# Antibody substitutions against an Actinomycetes helix-turn-helix protein

The target is a helix-turn-helix protein from Actinomycetes: MVAPLSRASKTFGERVRAERAVLGASQEELAEGTGLHWTTIGKIERGERNLSLHNIVRIAAGLGVNPGDLVADLSDDDLPERPPTVSGIERLKMLREQQGR

The starting antibody Fv, with heavy (HC) and light (LC) chains each numbered sequentially: VH: QVQLVESGGGVVRPGRSLRLSCAASGFTFSEYPMNWVRQAPGKGLEWVAYILNGSNRKYYRDSVKGRFTISRDDSKNTLYLQMNSLRTEDTAVYYCARLTFFFLSPSSDGLSMDVWGLGTTVTVSS VL: DIVMTQSPLSLSVTPGEPASISCRSSQSLLRSNGVNRLDWYLQKPGHSPQLLIYLGSNRFSGVPDRFSGSGSGTEYTLKISRVEAEDVGVYYCMQLTNGTITFGQGTKLEIK

Predicted complex (target, then binder):
């Protein structure tokens, strides 16, 4: 079994699967409603895809839900570790803290 | 051991409010949709509401929309049902049930209620 | 809403004999991938409900093989090949589609 790309992808996929199951829709039916291939829906639900904004919106429309509900409460901590430029990240953090963000 | 324990039932007059709780243990609560199902005395099962995991989207039977609010606190492993404007027809045993995802194939699945609590009794009478 | 209609509503069976309970839905529960989104639950006297059969015909863990589910589309059947005393209770079919859950009225199984 392939591991999810991230906690964000895993969480998004679990939400998609839950909403689809509530509808009683198959992966094939959701694929038809979104214009994606059903195997892609399967990979999305398992967290194996990093989706474009357009695909997030299309999936939400196919499920009849707000796309914000599918991505709610995700944070940088849910993404893979990256080797960022330390000065850049620290500068953004300082700017946010100055503004209470 | 997977377990669901309801509490908060009681006897109240019509128009009053009551809050039910369901304490979950033995599984990762945040990974499962959760459900309330009720049973009036001598009657069959009737779905009330469920709440999805993660997104916390909520679904209600029509007769309770606007009066009942389902919610969850994943940090406390607890499901809630806030019942306002109670009516005599809301008299029932209220069960908490976990919705679990079952697979027949990678593309073939569905949700079923595999774990149920013992129920808590709500009586609405004058 | 999808209406679920069970028959019979009550059934008396001699121990060791078969029993059959049917469930009809007002809309097809068969999905394009061949899966029937229909569950069967049992509520024994004094107990909470328990899952018996999920997704049309699949026995839940620990359910004896004398229980079987069949059917497709709008017609479903639960069969018990040899009824035992422990099978007494009320049987419900259930569906979850379109954001709502509906149960059948229940079929009470008694021993003669």
């Amino acid at each position: 079994m392939v591991a999810p790309l991230s906690r964000a992808s895993k969480t998004f996929g679990e939400r998609v699967r839950a909403e689809r199951a509530v509808l009683g829709a198959s992966q094939e039916e959701l694929a038809e409603g979104t214009g994606l291939h059903w195997t892609t829906i399967g990979k999305i639900e398992r967290g194996e895809r990093n989706l474009s904004l357009h695909n997030i919106v299309r999936i939400a429309a196919g499920l009849g839900v707000n796309p914000g509900d599918l991505v709610a409460d995700l944070s940088d901590d849910d993404l893979p570790e990256r080797p960022p430029t330390v000065s850049g990240i620290e500068r953004l953090k300082m700017l946010r803290e100055q503004q209470g963000r | 051991q997977v377990q669901l324990v309801e509490s908060g039932g009681g006897v109240v007059r019509p128009g009053r409010s009551l809050r039910l709780s369901c304490a979950a243990s033995g599984f990762t609560f945040s990974e499962y949709p959760m459900n309330w199902v009720r049973q009036a005395p001598g009657k069959g099962l009737e779905w009330v509401a469920y709440i999805l995991n993660g997104s916390n989207r909520k679904y209600y039977r029509d007769s309770v929309k606007g009066r009942f609010t389902i919610s969850r606190d994943d940090s406390k492993n607890t499901l809630y049902l806030q019942m306002n404007s109670l009516r005599t027809e809301d008299t029932a045993v209220y069960y908490c049930a976990r919705l679990t995802f079952f697979f027949l194939s990678p593309s073939s699945d569905g949700l079923s209620m595999d774990v149920w609590g013992l129920g808590t009794t709500v009586t609405v009478s004058s | 809403d999808i209406v679920m209609t069970q028959s019979p509503l009550s059934l008396s069976v001699t121990p060791g004999e078969p029993a059959s309970i049917s469930c009809r839905s007002s809309q097809s529960l068969l999905r394009s991938n061949g899966v029937n989104r229909l569950d069967w639950y049992l509520q024994k006297p004094g107990h909470s409900p328990q899952l018996l059969i999920y997704l049309g015909s699949n026995r839940f863990s620990g359910v004896p093989d004398r229980f079987s589910g069949s059917g497709s589309g709008t017609e479903y059947t639960l069969k018990i090949s040899r009824v035992e005393a422990e099978d007494v209770g009320v049987y419900y079919c259930m569906q979850l589609t379109n954001g709502t859950i509906t149960f059948g009225q229940g079929t009470k199984l008694e021993i003669k």

All structures and outcomes here are computed predictions rather than measurements, so real binding may differ.

## The CDR3 loops

HC Phe101 rests against target Arg17 and Ala21. Does a mutant with glutamate in its place bind more tightly or more loosely than the starting design? More loosely, the prediction says. Glutamate cannot be placed reliably, so the reason is uncertain, though losing the ring's nonpolar surface may matter. Phenylalanine stays.

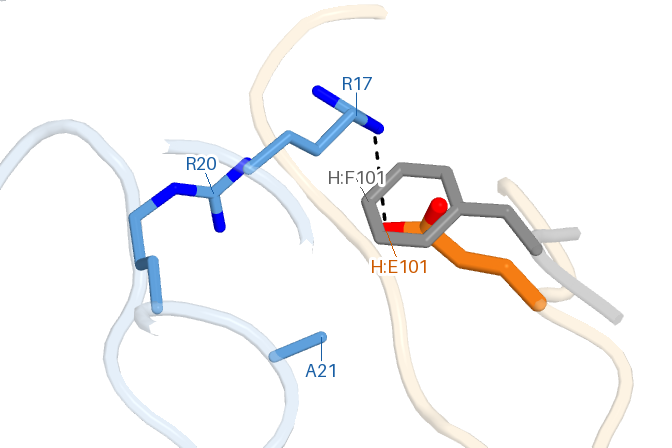
Glutamate (orange) in place of HC Phe101 (gray), with target Arg17, Arg20 and Ala21 (blue). In every panel, a dashed line is a polar contact in that particular model; the text follows the consensus of the predictions, so the two can differ.

LC Asn98 shares a backbone-to-backbone hydrogen bond with target Leu23. Does glutamine here reduce binding? No, predicted binding holds. Glutamine only grazes target Val22 and Leu23, and the bond disappears, as does HC Arg57's salt bridge to target Asp69. The contacts do not explain why these losses are tolerated. Asparagine stays.

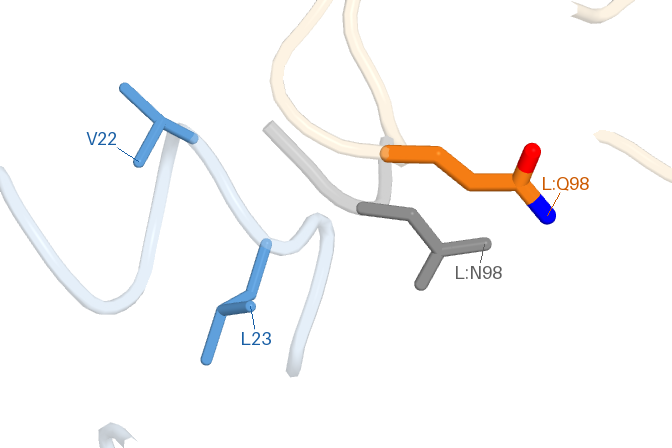
Glutamine in place of LC Asn98, with target Val22 and Leu23.

## The HC CDR2 loop

HC Gly54 hydrogen-bonds through its backbone to target Arg15. Is histidine in its place good or bad for binding? Neither, as modelled. Histidine keeps that bond and adds contact and a hydrogen bond with target Glu14, perhaps only replacing bonds to water. Glycine is retained.

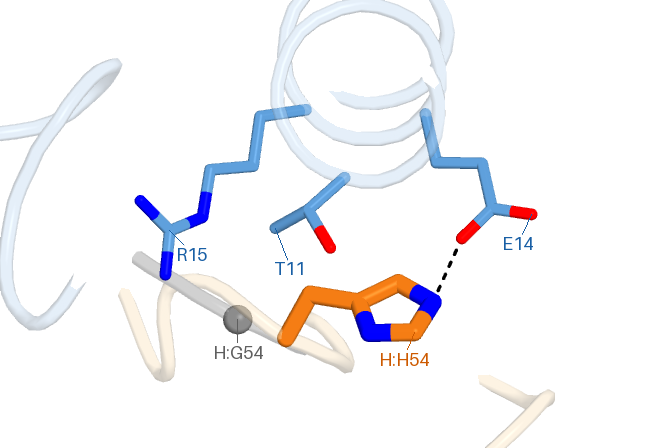
Histidine in place of HC Gly54, with target Thr11, Glu14 and Arg15.

Does glutamate in place of the same HC Gly54 gain or lose affinity? Predicted affinity is about unchanged. The bond to target Arg15 goes, and the new carboxylate sits near the similarly charged target Glu14, suggesting that this position contributes little either way. Glycine again remains.

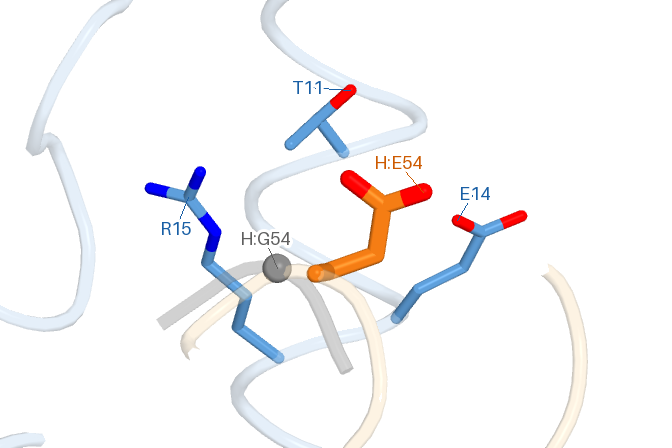
Glutamate in place of HC Gly54, with target Thr11, Glu14 and Arg15.

HC Asn53 only brushes target Arg15 and Ala18. Would glutamate there tighten or loosen binding? It is expected to loosen it. Its position is too uncertain for contacts to explain why, but a nearby arginine evidently does not guarantee that an acid helps. The substitution is dropped.

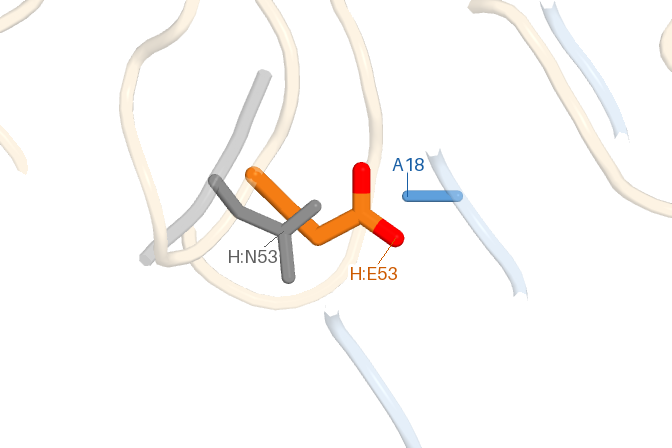
Glutamate in place of HC Asn53, with target Ala18.

## The LC loops

The backbone of LC Gly99 hydrogen-bonds to that of target Val22. Does arginine in its place reduce binding? No, it greatly increases predicted binding. Arginine preserves that bond, forms a salt bridge with target Glu19, lies along Val22 and Leu23, and hydrogen-bonds to the Leu63 backbone. Its long nonpolar stem and charged tip probably suit a hydrophobic patch bordered by an acid, outweighing the contacts that HC Leu52 and Tyr59 lose with target Val22. This mutant becomes the best design so far.

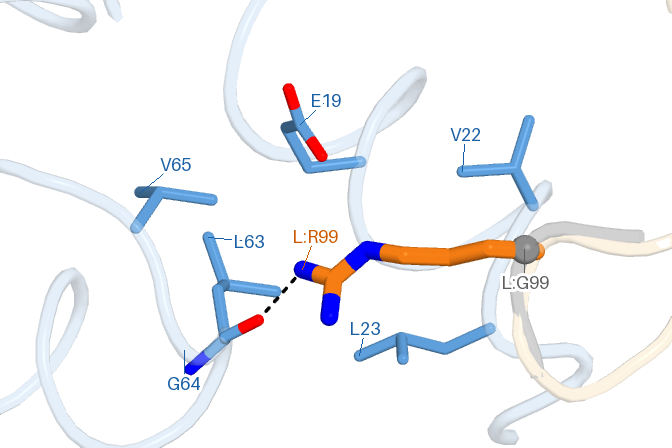
Arginine in place of LC Gly99, with target Glu19, Val22, Leu23 and Leu63.

LC Asn33 touches Ser26 in a target loop. Is aspartate here good or bad for binding? Good, by the prediction. Aspartate touches the same serine, so the contacts leave the gain unexplained. One possibility is that its negative charge suits the start of the adjoining target helix. It is carried forward alongside LC Arg99.

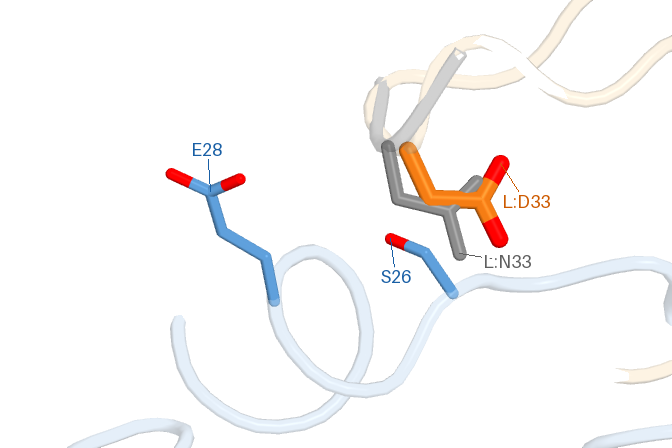
Aspartate in place of LC Asn33, with target Ser26 and Glu28.

## Along the target helix from Arg15 to Leu23

HC Ser55 sits against target Arg15. Does a mutant with tryptophan there gain or lose affinity? It loses predicted affinity relative to the best design so far. Tryptophan still meets Arg15 and also reaches target Asp69, while HC Asp109 gains a salt bridge to target Arg17. These contacts do not account for the loss, though the bulky ring may fit awkwardly. Serine stays.

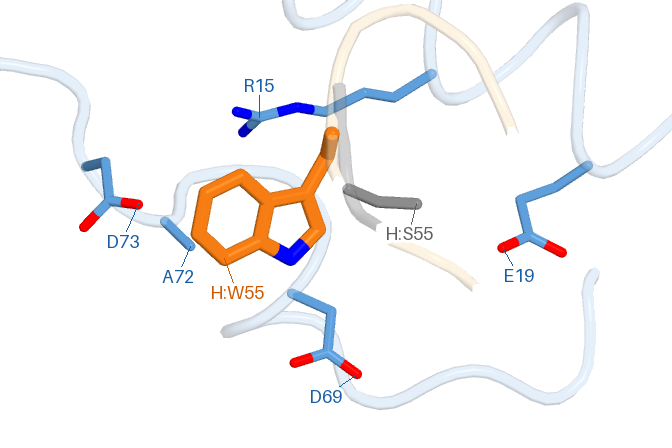
Tryptophan in place of HC Ser55, with target Arg15, Glu19 and Asp69.

HC Phe101 now covers target Arg17, Ala18 and Ala21. Is binding tighter or looser with arginine in its place? Looser, as computed. Arginine touches Arg17, bringing positive charges together, but leaves the alanines, and HC Phe103 loses contact with that target arginine. Since either charge fares worse, this site probably favors a nonpolar face. Phenylalanine is kept.

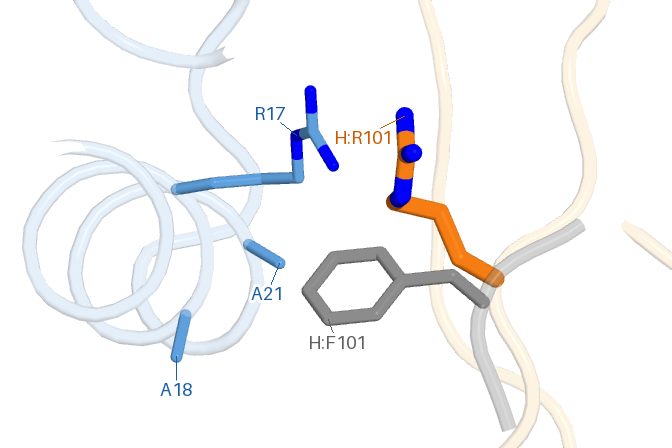
Arginine in place of HC Phe101, with target Arg17, Ala18 and Ala21.

HC Pro33 makes no consistent contact with the target. Does isoleucine here weaken binding? No, it is predicted to strengthen it. Isoleucine merely skims target Ala18 and Val22, but HC Leu111 now reaches Val22, and LC Arg37 gains a hydrogen bond to the target's Gly24 backbone. The benefit may be indirect, through the settling of neighboring loops. The substitution joins the best design so far.

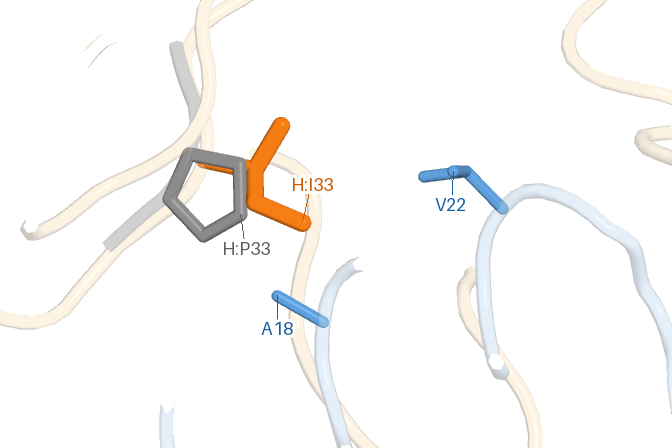
Isoleucine in place of HC Pro33, with target Ala18 and Val22.

## Around target Gly24 and Asp69

Besides bonding to and touching target Gly24, LC Arg37 lies near another positive charge, target Arg20. Is leucine in its place good or bad? Neither, for predicted binding. Leucine still touches Gly24 without the hydrogen bond, while LC Arg31 shifts from target Gly24 to Ala25 and Ser26, approaching Arg20. The repulsion may simply have moved. Arginine remains.

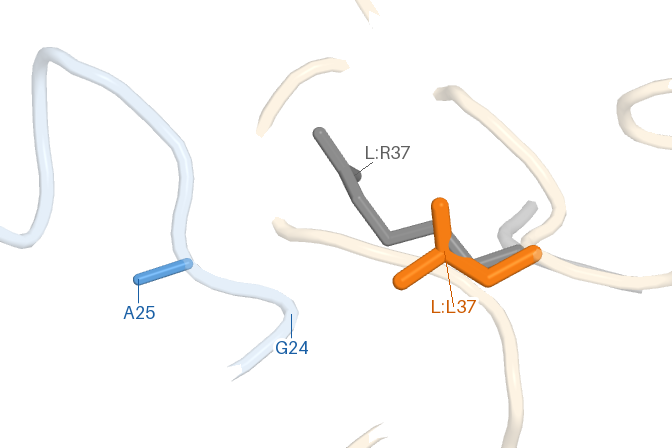
Leucine in place of LC Arg37, with target Gly24 and Ala25.

HC Arg57 lies against target Glu19, Val65 and Asp69, forming salt bridges with the acids. Does histidine here gain or lose affinity? Computed affinity stays about level. Histidine touches the same residues and hydrogen-bonds to the acids, and HC Ser55 trades its contact with target Arg15 for a hydrogen bond to Glu19. These bonds plausibly compensate for the salt bridges. Arginine is retained.

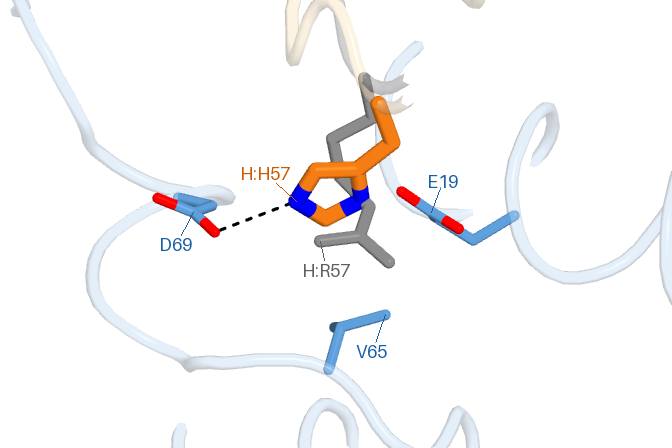
Histidine in place of HC Arg57, with target Glu19, Val65 and Asp69.

## The HC CDR3 loop

HC Ser107 leans on target Trp38. Would an isoleucine mutant bind more tightly or more loosely? It is expected to bind about as well. Isoleucine meets the same ring and finds no new partner, so its extra bulk probably adds little. Serine stays.

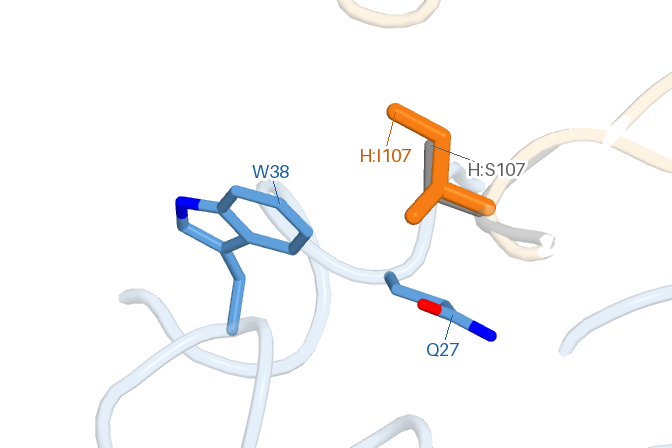
Isoleucine in place of HC Ser107, with target Gln27 and Trp38.

HC Met113 has no lasting contact with the target. Does isoleucine in its place reduce binding? No, modelled binding holds. Isoleucine does not engage the target either, and apparently one hydrophobic residue can stand in for the other. Methionine is kept.

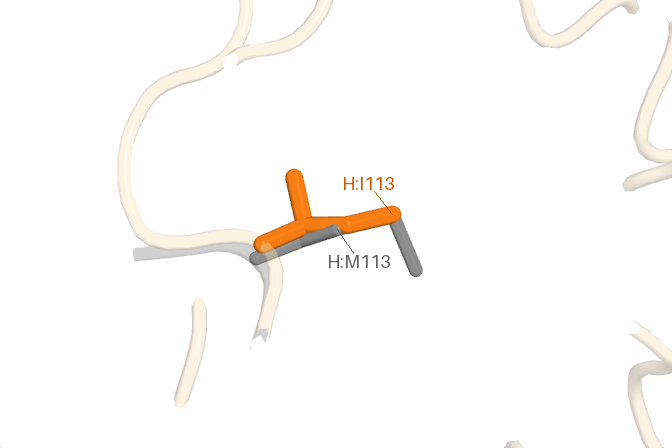
Isoleucine in place of HC Met113, with no target residue close enough to show.

HC Phe103 rests on target Arg17. Is tryptophan here good or bad for binding? Bad, according to the prediction. Tryptophan keeps that contact, and HC Asp109 gains a salt bridge to the same arginine, but LC Ser32 loses a hydrogen bond to target Glu28. The larger ring may nudge the target out of position, though these mixed changes give no clear explanation. Phenylalanine remains.

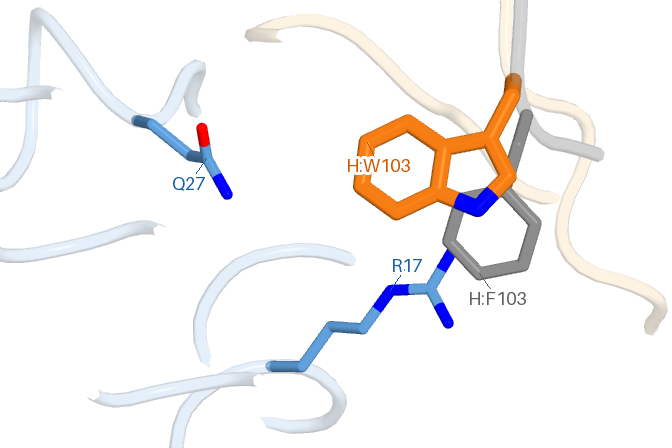
Tryptophan in place of HC Phe103, with target Arg17 and Gln27.

HC Leu111 touches target Ala21 and Val22. Is affinity gained or lost with valine in its place? Neither, as predicted. The shorter side chain reaches only Ala21, but HC Leu52 regains contact with target Val22, which may compensate. The substitution is not carried forward.

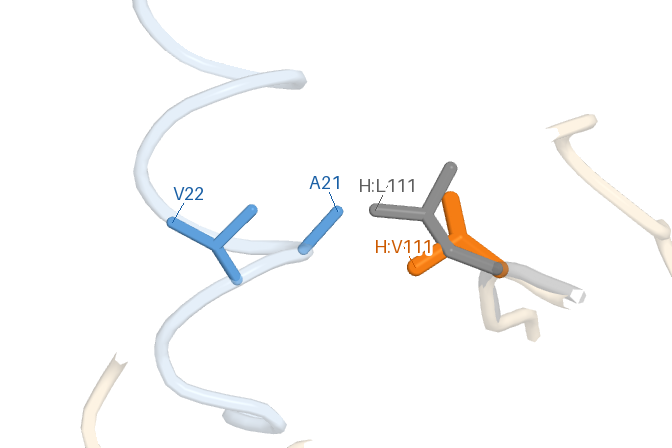
Valine in place of HC Leu111, with target Ala21 and Val22.

## The whole interface

The best design overall has arginine in place of LC Gly99, aspartate in place of LC Asn33 and isoleucine in place of HC Pro33, and is predicted to bind far better than the start: VH: QVQLVESGGGVVRPGRSLRLSCAASGFTFSEYIMNWVRQAPGKGLEWVAYILNGSNRKYYRDSVKGRFTISRDDSKNTLYLQMNSLRTEDTAVYYCARLTFFFLSPSSDGLSMDVWGLGTTVTVSS VL: DIVMTQSPLSLSVTPGEPASISCRSSQSLLRSDGVNRLDWYLQKPGHSPQLLIYLGSNRFSGVPDRFSGSGSGTEYTLKISRVEAEDVGVYYCMQLTNRTITFGQGTKLEIK

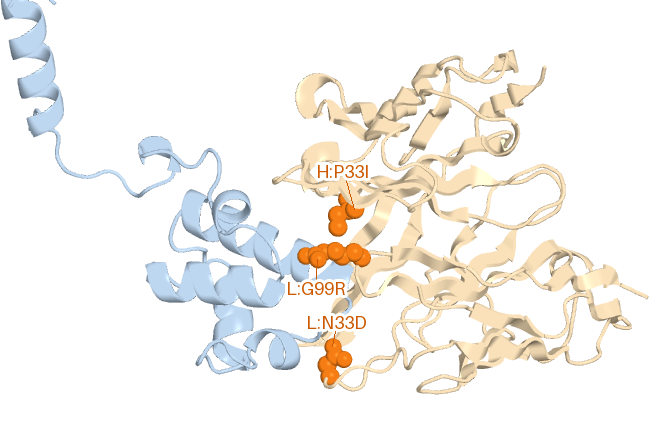
The final complex, with the target pale blue, the binder pale orange and the substituted side chains as orange spheres.

The predictions favor nonpolar cover for target Ala18, Ala21 and Val22, with polar partners for the surrounding charges. Arginine at LC 99 does both, reaching across target Val22 and Leu23 and pairing with Glu19. They also favor phenylalanine at HC 101 and 103 against target Arg17, isoleucine at HC 33, and aspartate at LC 33 beside target Ser26. At HC 57, either arginine or histidine can serve the target's acids.

HC 54, 107, 111 and 113 and LC 37 and 98 tolerate the substitutions tried without predicted gain. The predictions discourage either charge at HC 101, glutamate at HC 53, and tryptophan at HC 55 or 103, even where the larger ring brings new contacts.